A histidine in a loop stands out on this face of YjdI, an uncharacterized protein from Escherichia coli O157:H7. It shares the site with aromatic rings and a set of lysines and arginines, and facing them is a helical minibinder of 94 residues. The structures and binding effects described here are all inferred by computation, and none has been observed in an experiment.

The target sequence: MDQALLDGGYRCYTGEKIDVYFNTAICQHSGNCVRGNGKLFNLKRKPWIMPDEVDVATVVKVIDTCPSGALKYRHK

The starting binder: DPNEANLSPAGRRRLRRLRRQFRRKRRIIYRLIRRLRRLVRRKPLSRRRRRRITRLLNDFNRLVGSFDEDVDEDTVDQLNGIISVLYATLREIA

Predicted starting complex, target first:
């Protein structure tokens, strides 16, 4: 767990090999990054972000294409 | 509310705050869905895009209507994600 991200208002979605952090205050309503991969992001389930549903490289690639900073990741 | 009765005073305040956020965001979502449904009828969209957006709006409406008010922070983040997708859809077809 990255305490600096938690202190910055990110909520952590924990995976076995990688954690994903999301911050709604930074989210600029682009929608594009959260629509990018239906196995990683699925607004019809809880938790809606599940890092273990895709390989680590896919998590990195999808989040790196999101420029707003609302999504971060940390390798374990 | 049995779930509220089992909480400390701090836990009850948290739950009431989350419920207020939930109700506010649900109203925003329903307003956006209504606006998008009107736009989908008016705009010259392809049949495929019209069908895809209509399905998205119906799915979100059903999902949001299925939540009870036993909410947590993940629920609020989920609603924020829905709002983000709805705004992005609005910008796409406006």
């Amino acid at each position: 767990m990255d305490q600096a991200l938690l202190d910055g208002g990110y909520r952590c979605y924990t995976g076995e090999k990688i954690d994903v952090y999301f911050n709604t205050a930074i989210c600029q309503h682009s929608g594009n990054c959260v629509r990018g991969n239906g196995k990683l992001f699925n607004l019809k389930r809880k938790p809606w972000i599940m890092p273990d549903e895709v390989d680590v490289a896919t998590v990195v690639k999808v989040i790196d294409t999101c420029p707003s900073g609302a999504l971060k990741y940390r390798h374990k | 509310d049995p779930n509220e009765a089992n909480l400390s005073p701090a836990g009850r305040r948290r739950l009431r705050r989350l419920r207020r956020q939930f109700r506010r965001k649900r109203r925003i979502i329903y307003r956006l869905i209504r606006r998008l449904r009107r736009l989908v009828r008016r705009k010259p969209l392809s049949r495929r895009r019209r069908r895809r957006i209509t399905r998205l709006l119906n799915d979100f409406n059903r999902l949001v209507g299925s939540f009870d008010e036993d909410v947590d922070e993940d629920t609020v983040d989920q609603l924020n994600g829905i709002i983000s997708v709805l705004y992005a859809t609005l910008r796409e077809i406006a």

That histidine is the target's His29. At the start, the binder's fourth helix stretches from the target's Arg11 to His29 and Arg35, while its third helix leans on the target's Leu43 and Lys44. Each new design makes swaps in the best one so far, called the parent.

What does D74Q + T75I + Y87R do to the starting binder? It gives a predicted loss. In the parent's fourth helix, Asp74 forms a salt bridge with target Arg11, Thr75 hydrogen-bonds to target Lys46, and Tyr87 rests against target His29. Removing the two polar links may be the cost, but the design cannot be placed reliably on the target, so its contacts are unknown.

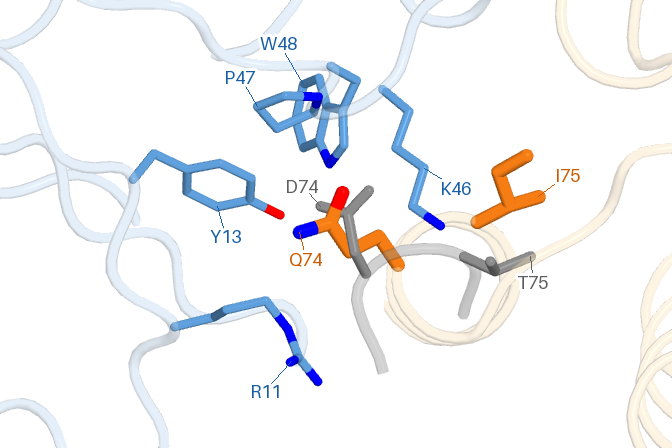
D74Q + T75I near target Arg11 and Lys46, with old side chains in gray, new ones in orange and the target's in blue. Here and below, any dashes link polar atoms that lie close in one sampled model; the text goes by what most predictions agree on, which may be fewer bonds.

How about N80Y + I83H + Y87R, on the same helix? This is a large predicted gain, and the design becomes the parent. Where Asn80 touched only target Thr24, Tyr80 spreads across the target's Phe22, Thr24, Cys27 and His29. His83 settles against target His29, which Ile83 only grazed, and Arg87 keeps the tyrosine's contact there. The two new rings plausibly cover this patch more fully, though no single swap can take the credit.

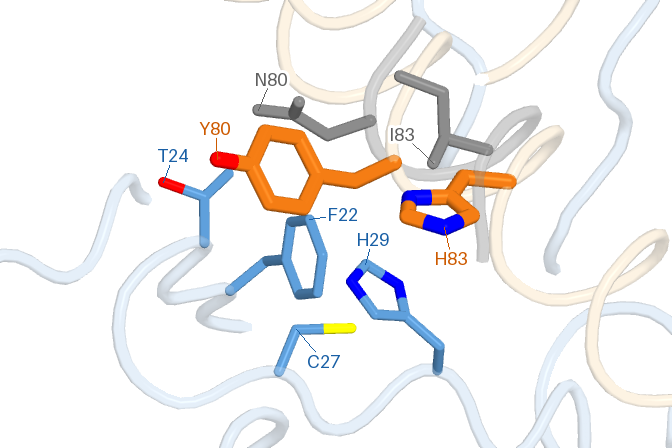
N80Y + I83H beside target Phe22, Thr24, Cys27 and His29.

What follows from D77E + H83I + S84A? Predicted binding is much weaker, with no dependable model of the complex. The parent's Asp77, also on the fourth helix, pairs with the target's Arg11, hydrogen-bonds to its Tyr13 and touches its Phe22 and Trp48. Binder His83 and Ser84 both meet target His29, the serine through a hydrogen bond. Taking away both histidine partners may matter more than lengthening the acid.

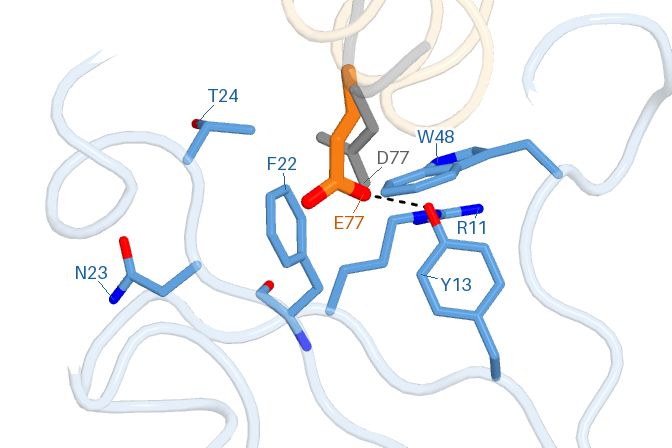
D77E among target Arg11, Tyr13, Phe22 and Trp48.

Where does D74N + Y80S + H83I land? It is far inferior by the score, and its position on the target is uncertain. The swaps neutralize binder Asp74, which lies by the target's Tyr13 and Lys46, and remove both recently added rings. Serine is probably too small to span the surface that Tyr80 covers.

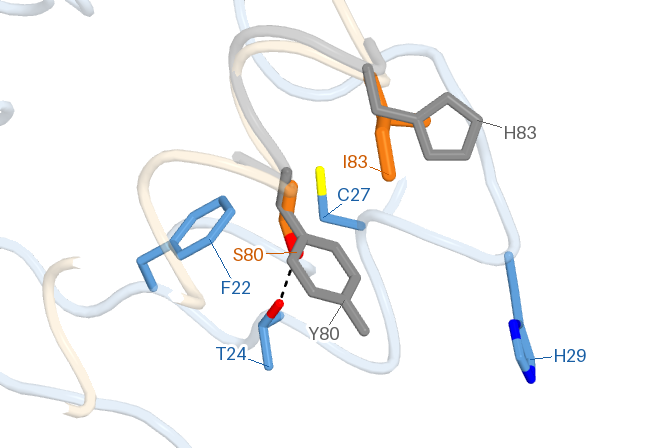
Y80S + H83I facing target Phe22, Thr24, Cys27 and His29.

And D77Q + V85D + R91N? The result is a large predicted loss, again without a trustworthy placement. Glutamine cannot keep Asp77's salt bridge to target Arg11. Aspartate puts a charge where Val85 touched the target's nonpolar Val34, and asparagine may fall short of Arg91's hydrogen bonds to the backbone of target His29 and Ser30. Any of these could contribute.

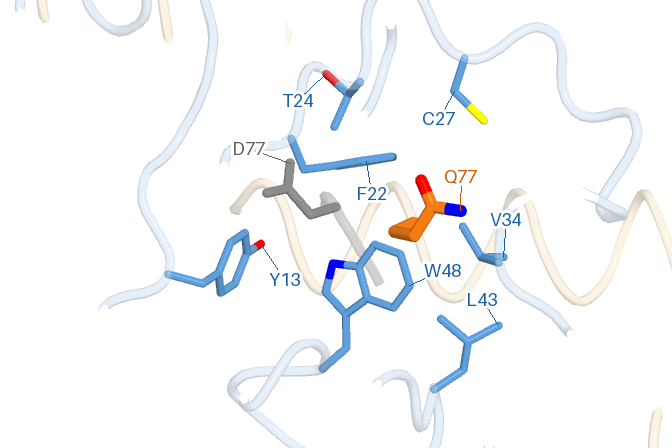
D77Q with target Tyr13, Phe22, Thr24 and Trp48.

What happens with K25E + I53T + L79V, spread over three helices? This design is a poorer predicted binder. Lys25 only brushed target His29, the other two had no lasting contact, and none of the replacements gains one. Elsewhere, binder Tyr80 loses target Phe22 while new salt bridges form, so the contacts offer no clear explanation.

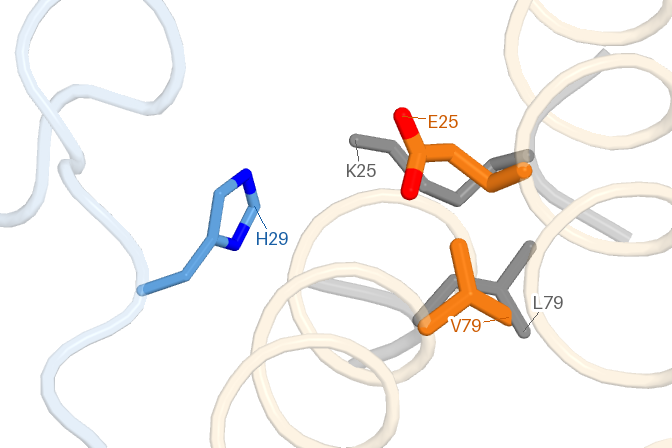
K25E + L79V, shown with target His29.

How does F60L + T75I + V76I compare? It is superior by the score and becomes the parent. On the third helix, Leu60 only skims target Leu43, where Phe60 sat snugly. On the fourth, Ile75 gives up threonine's hydrogen bond to target Lys46, and position 76 stays clear of the target. These thinner contacts do not explain the gain, which might arise within the binder's own fold.

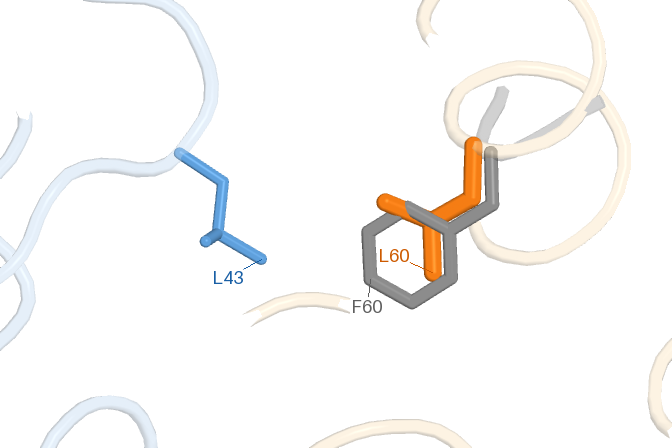
F60L next to target Leu43.

What comes of K25L + D77F + Y80L? Predicted binding is far weaker, and no reliable bound arrangement emerges. Binder Lys25 is peripheral, but the other two positions are central. Phenylalanine cannot reproduce Asp77's polar bonds to the target's Arg11 and Tyr13, and leucine lacks Tyr80's broad, flat face, making both plausible causes.

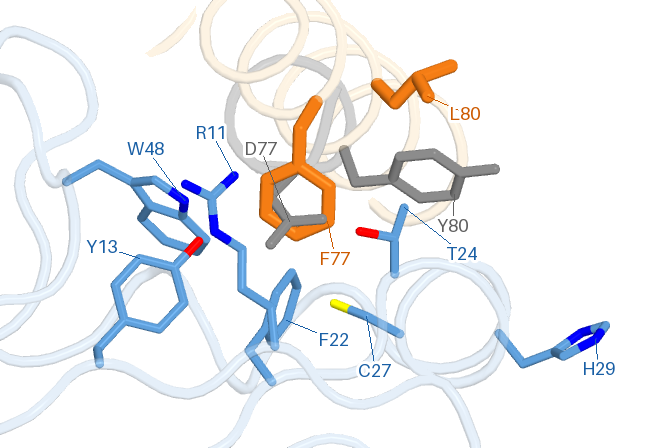
D77F + Y80L against target Arg11, Tyr13, Phe22 and His29.

What about three tyrosines, D59Y + F67Y + D74Y? They bring a large predicted loss. Tyr59, on the third helix, still touches target Lys44, and Tyr74 lies against the target's Arg11 and Tyr13 while bonding to its Cys12 backbone. Binder loop position 67 stays out of contact. Both aspartates' salt bridges disappear, however, as does binder Ser84's hydrogen bond to target His29. Extra packing seems a poor substitute here.

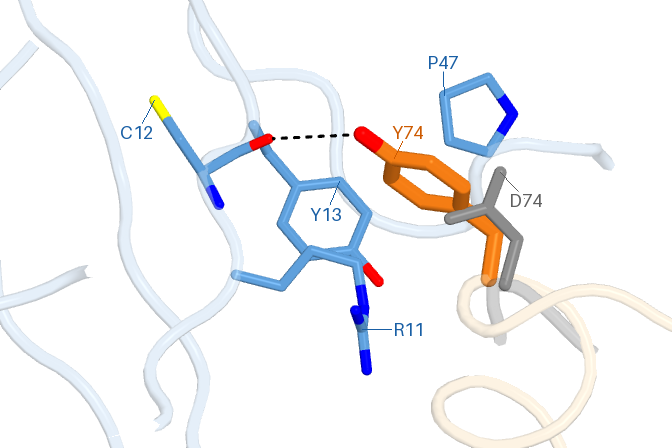
D74Y near target Arg11, Cys12 and Tyr13.

How does F22L + D74Q + Y80F fare? It is inferior by the score. The binder's position 22, on its second helix, has no stable target contact either way. Gln74 trades the salt bridge with target Arg11 for packing against the target's Tyr13 and Lys46 to Trp48 stretch. Phe80, lacking tyrosine's hydroxyl, loses target Cys27, and binder His83 drops a hydrogen bond to target His29. The missing polar links may account for the decline.

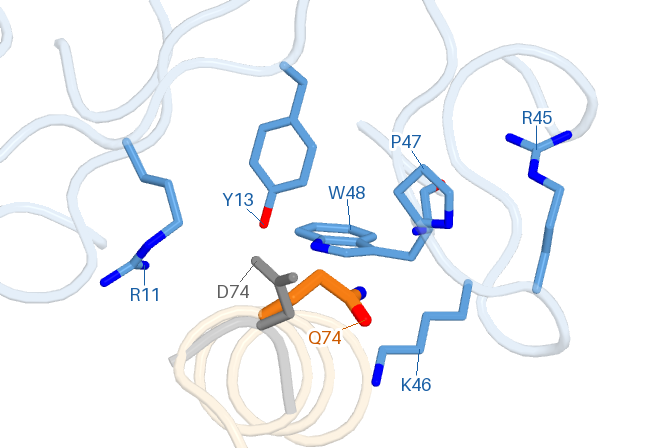
D74Q among target Arg11, Tyr13, Lys46, Pro47 and Trp48.

What if the combination is D74Q + Y80F + R87M? It makes a much poorer predicted binder. Here Phe80 retains all of the tyrosine's neighbors, and Met87 lies on target His29 as arginine did. But Gln74 again lacks the bridge to target Arg11, and binder Asp59 loses its bridge to target Lys44. Similar packing apparently does not make up for lost charges.

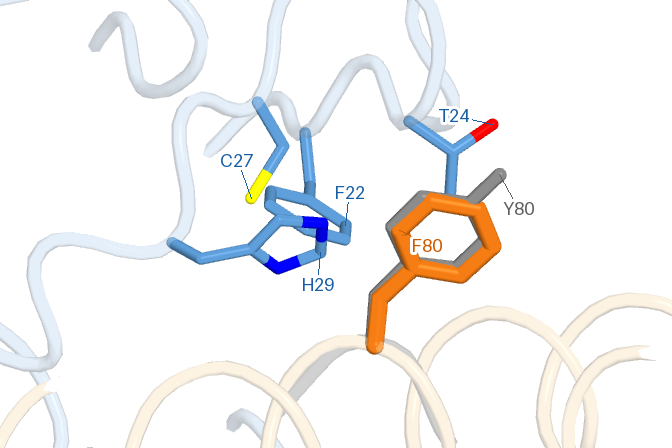
Y80F over target Phe22, Thr24, Cys27 and His29.

Where does L60F + E73D + D74Q lead? To a large predicted loss. Phe60 regains its contact with target Leu43, and Asp73 takes over the salt bridge to target Arg11 as Gln74 turns to the target's Lys46 and Pro47. Other contacts vanish, including binder Ser84's hydrogen bond to target His29. Moving the bridge by one position may disturb how the helix sits.

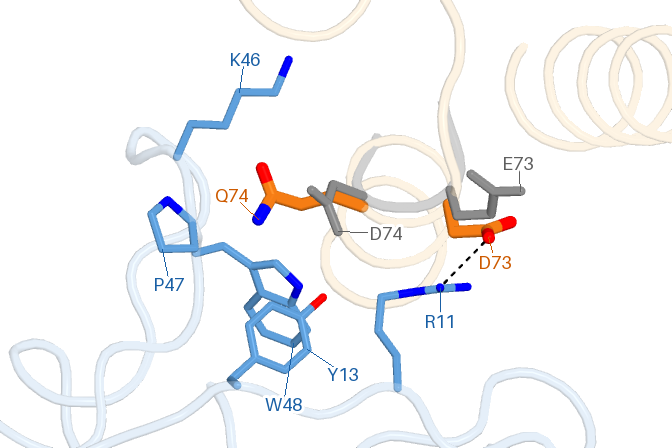
E73D + D74Q beside target Arg11, Lys46 and Pro47.

What is the effect of D74E + D77E + S84A? The design is about level by the score, so the parent stays. Glu74 bridges to target Lys46 instead of Arg11. Glu77 keeps its bonds to the target's Arg11 and Tyr13 and adds one to Trp48, but approaches the like charge of target Asp7. Ala84 loses serine's hydrogen bond to target His29, so gains and losses may cancel. D77E + S84A did far worse earlier alongside H83I, which hints that binder His83 matters, although the parent and position 74 also differ.

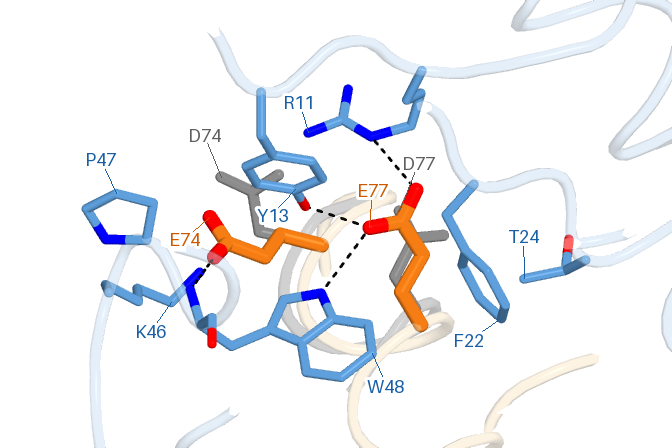
D74E + D77E with target Arg11, Tyr13, Lys46 and Trp48.

What does D1N + V85A + A94Q do? Predicted binding is stronger, and these swaps are kept. Positions 1 and 94, the binder's ends, make no persistent target contact before or after. Val85 pressed against target Val34, whereas Ala85 only grazes the target's Val34 and Leu43. Alanine suits helices and might ease the fit, but the contacts leave the cause open.

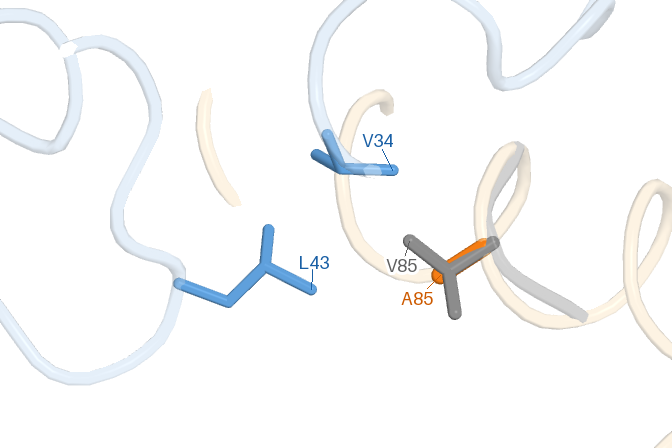
V85A near target Val34 and Leu43.

That design is the best overall, and a far better predicted binder than the start. It carries D1N + F60L + T75I + V76I + N80Y + I83H + V85A + Y87R + A94Q.

Its sequence: NPNEANLSPAGRRRLRRLRRQFRRKRRIIYRLIRRLRRLVRRKPLSRRRRRRITRLLNDLNRLVGSFDEDVDEDIIDQLYGIHSALRATLREIQ

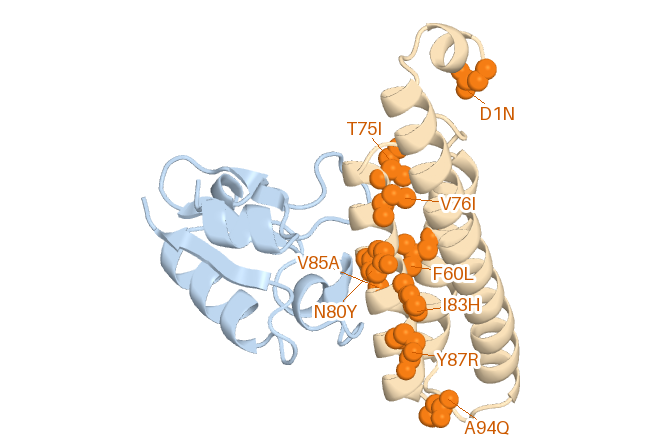
The final complex, with the target in pale blue, the binder in pale orange and side chains changed from the start as orange spheres.

For this target, the predictions favor a binder whose fourth helix carries most of the interface. Around the target's His29, that means a broad ring at binder position 80, with tyrosine preferred, hydrogen-bonding His83 and Ser84, and long arginines at 87 and 91. Small Ala85 is enough beside target Val34.

They also favor acids facing the target's positive charges: binder Asp74 and Asp77 toward Arg11, Asp59 toward Lys44, Asp72 toward Lys46 and Glu92 toward Arg35. Because the swaps come in groups, each preference is an inference. Still, every design that removes the charge at binder position 74 or 77, or replaces Tyr80 or His83, is a predicted loss, making those the clearest changes to avoid.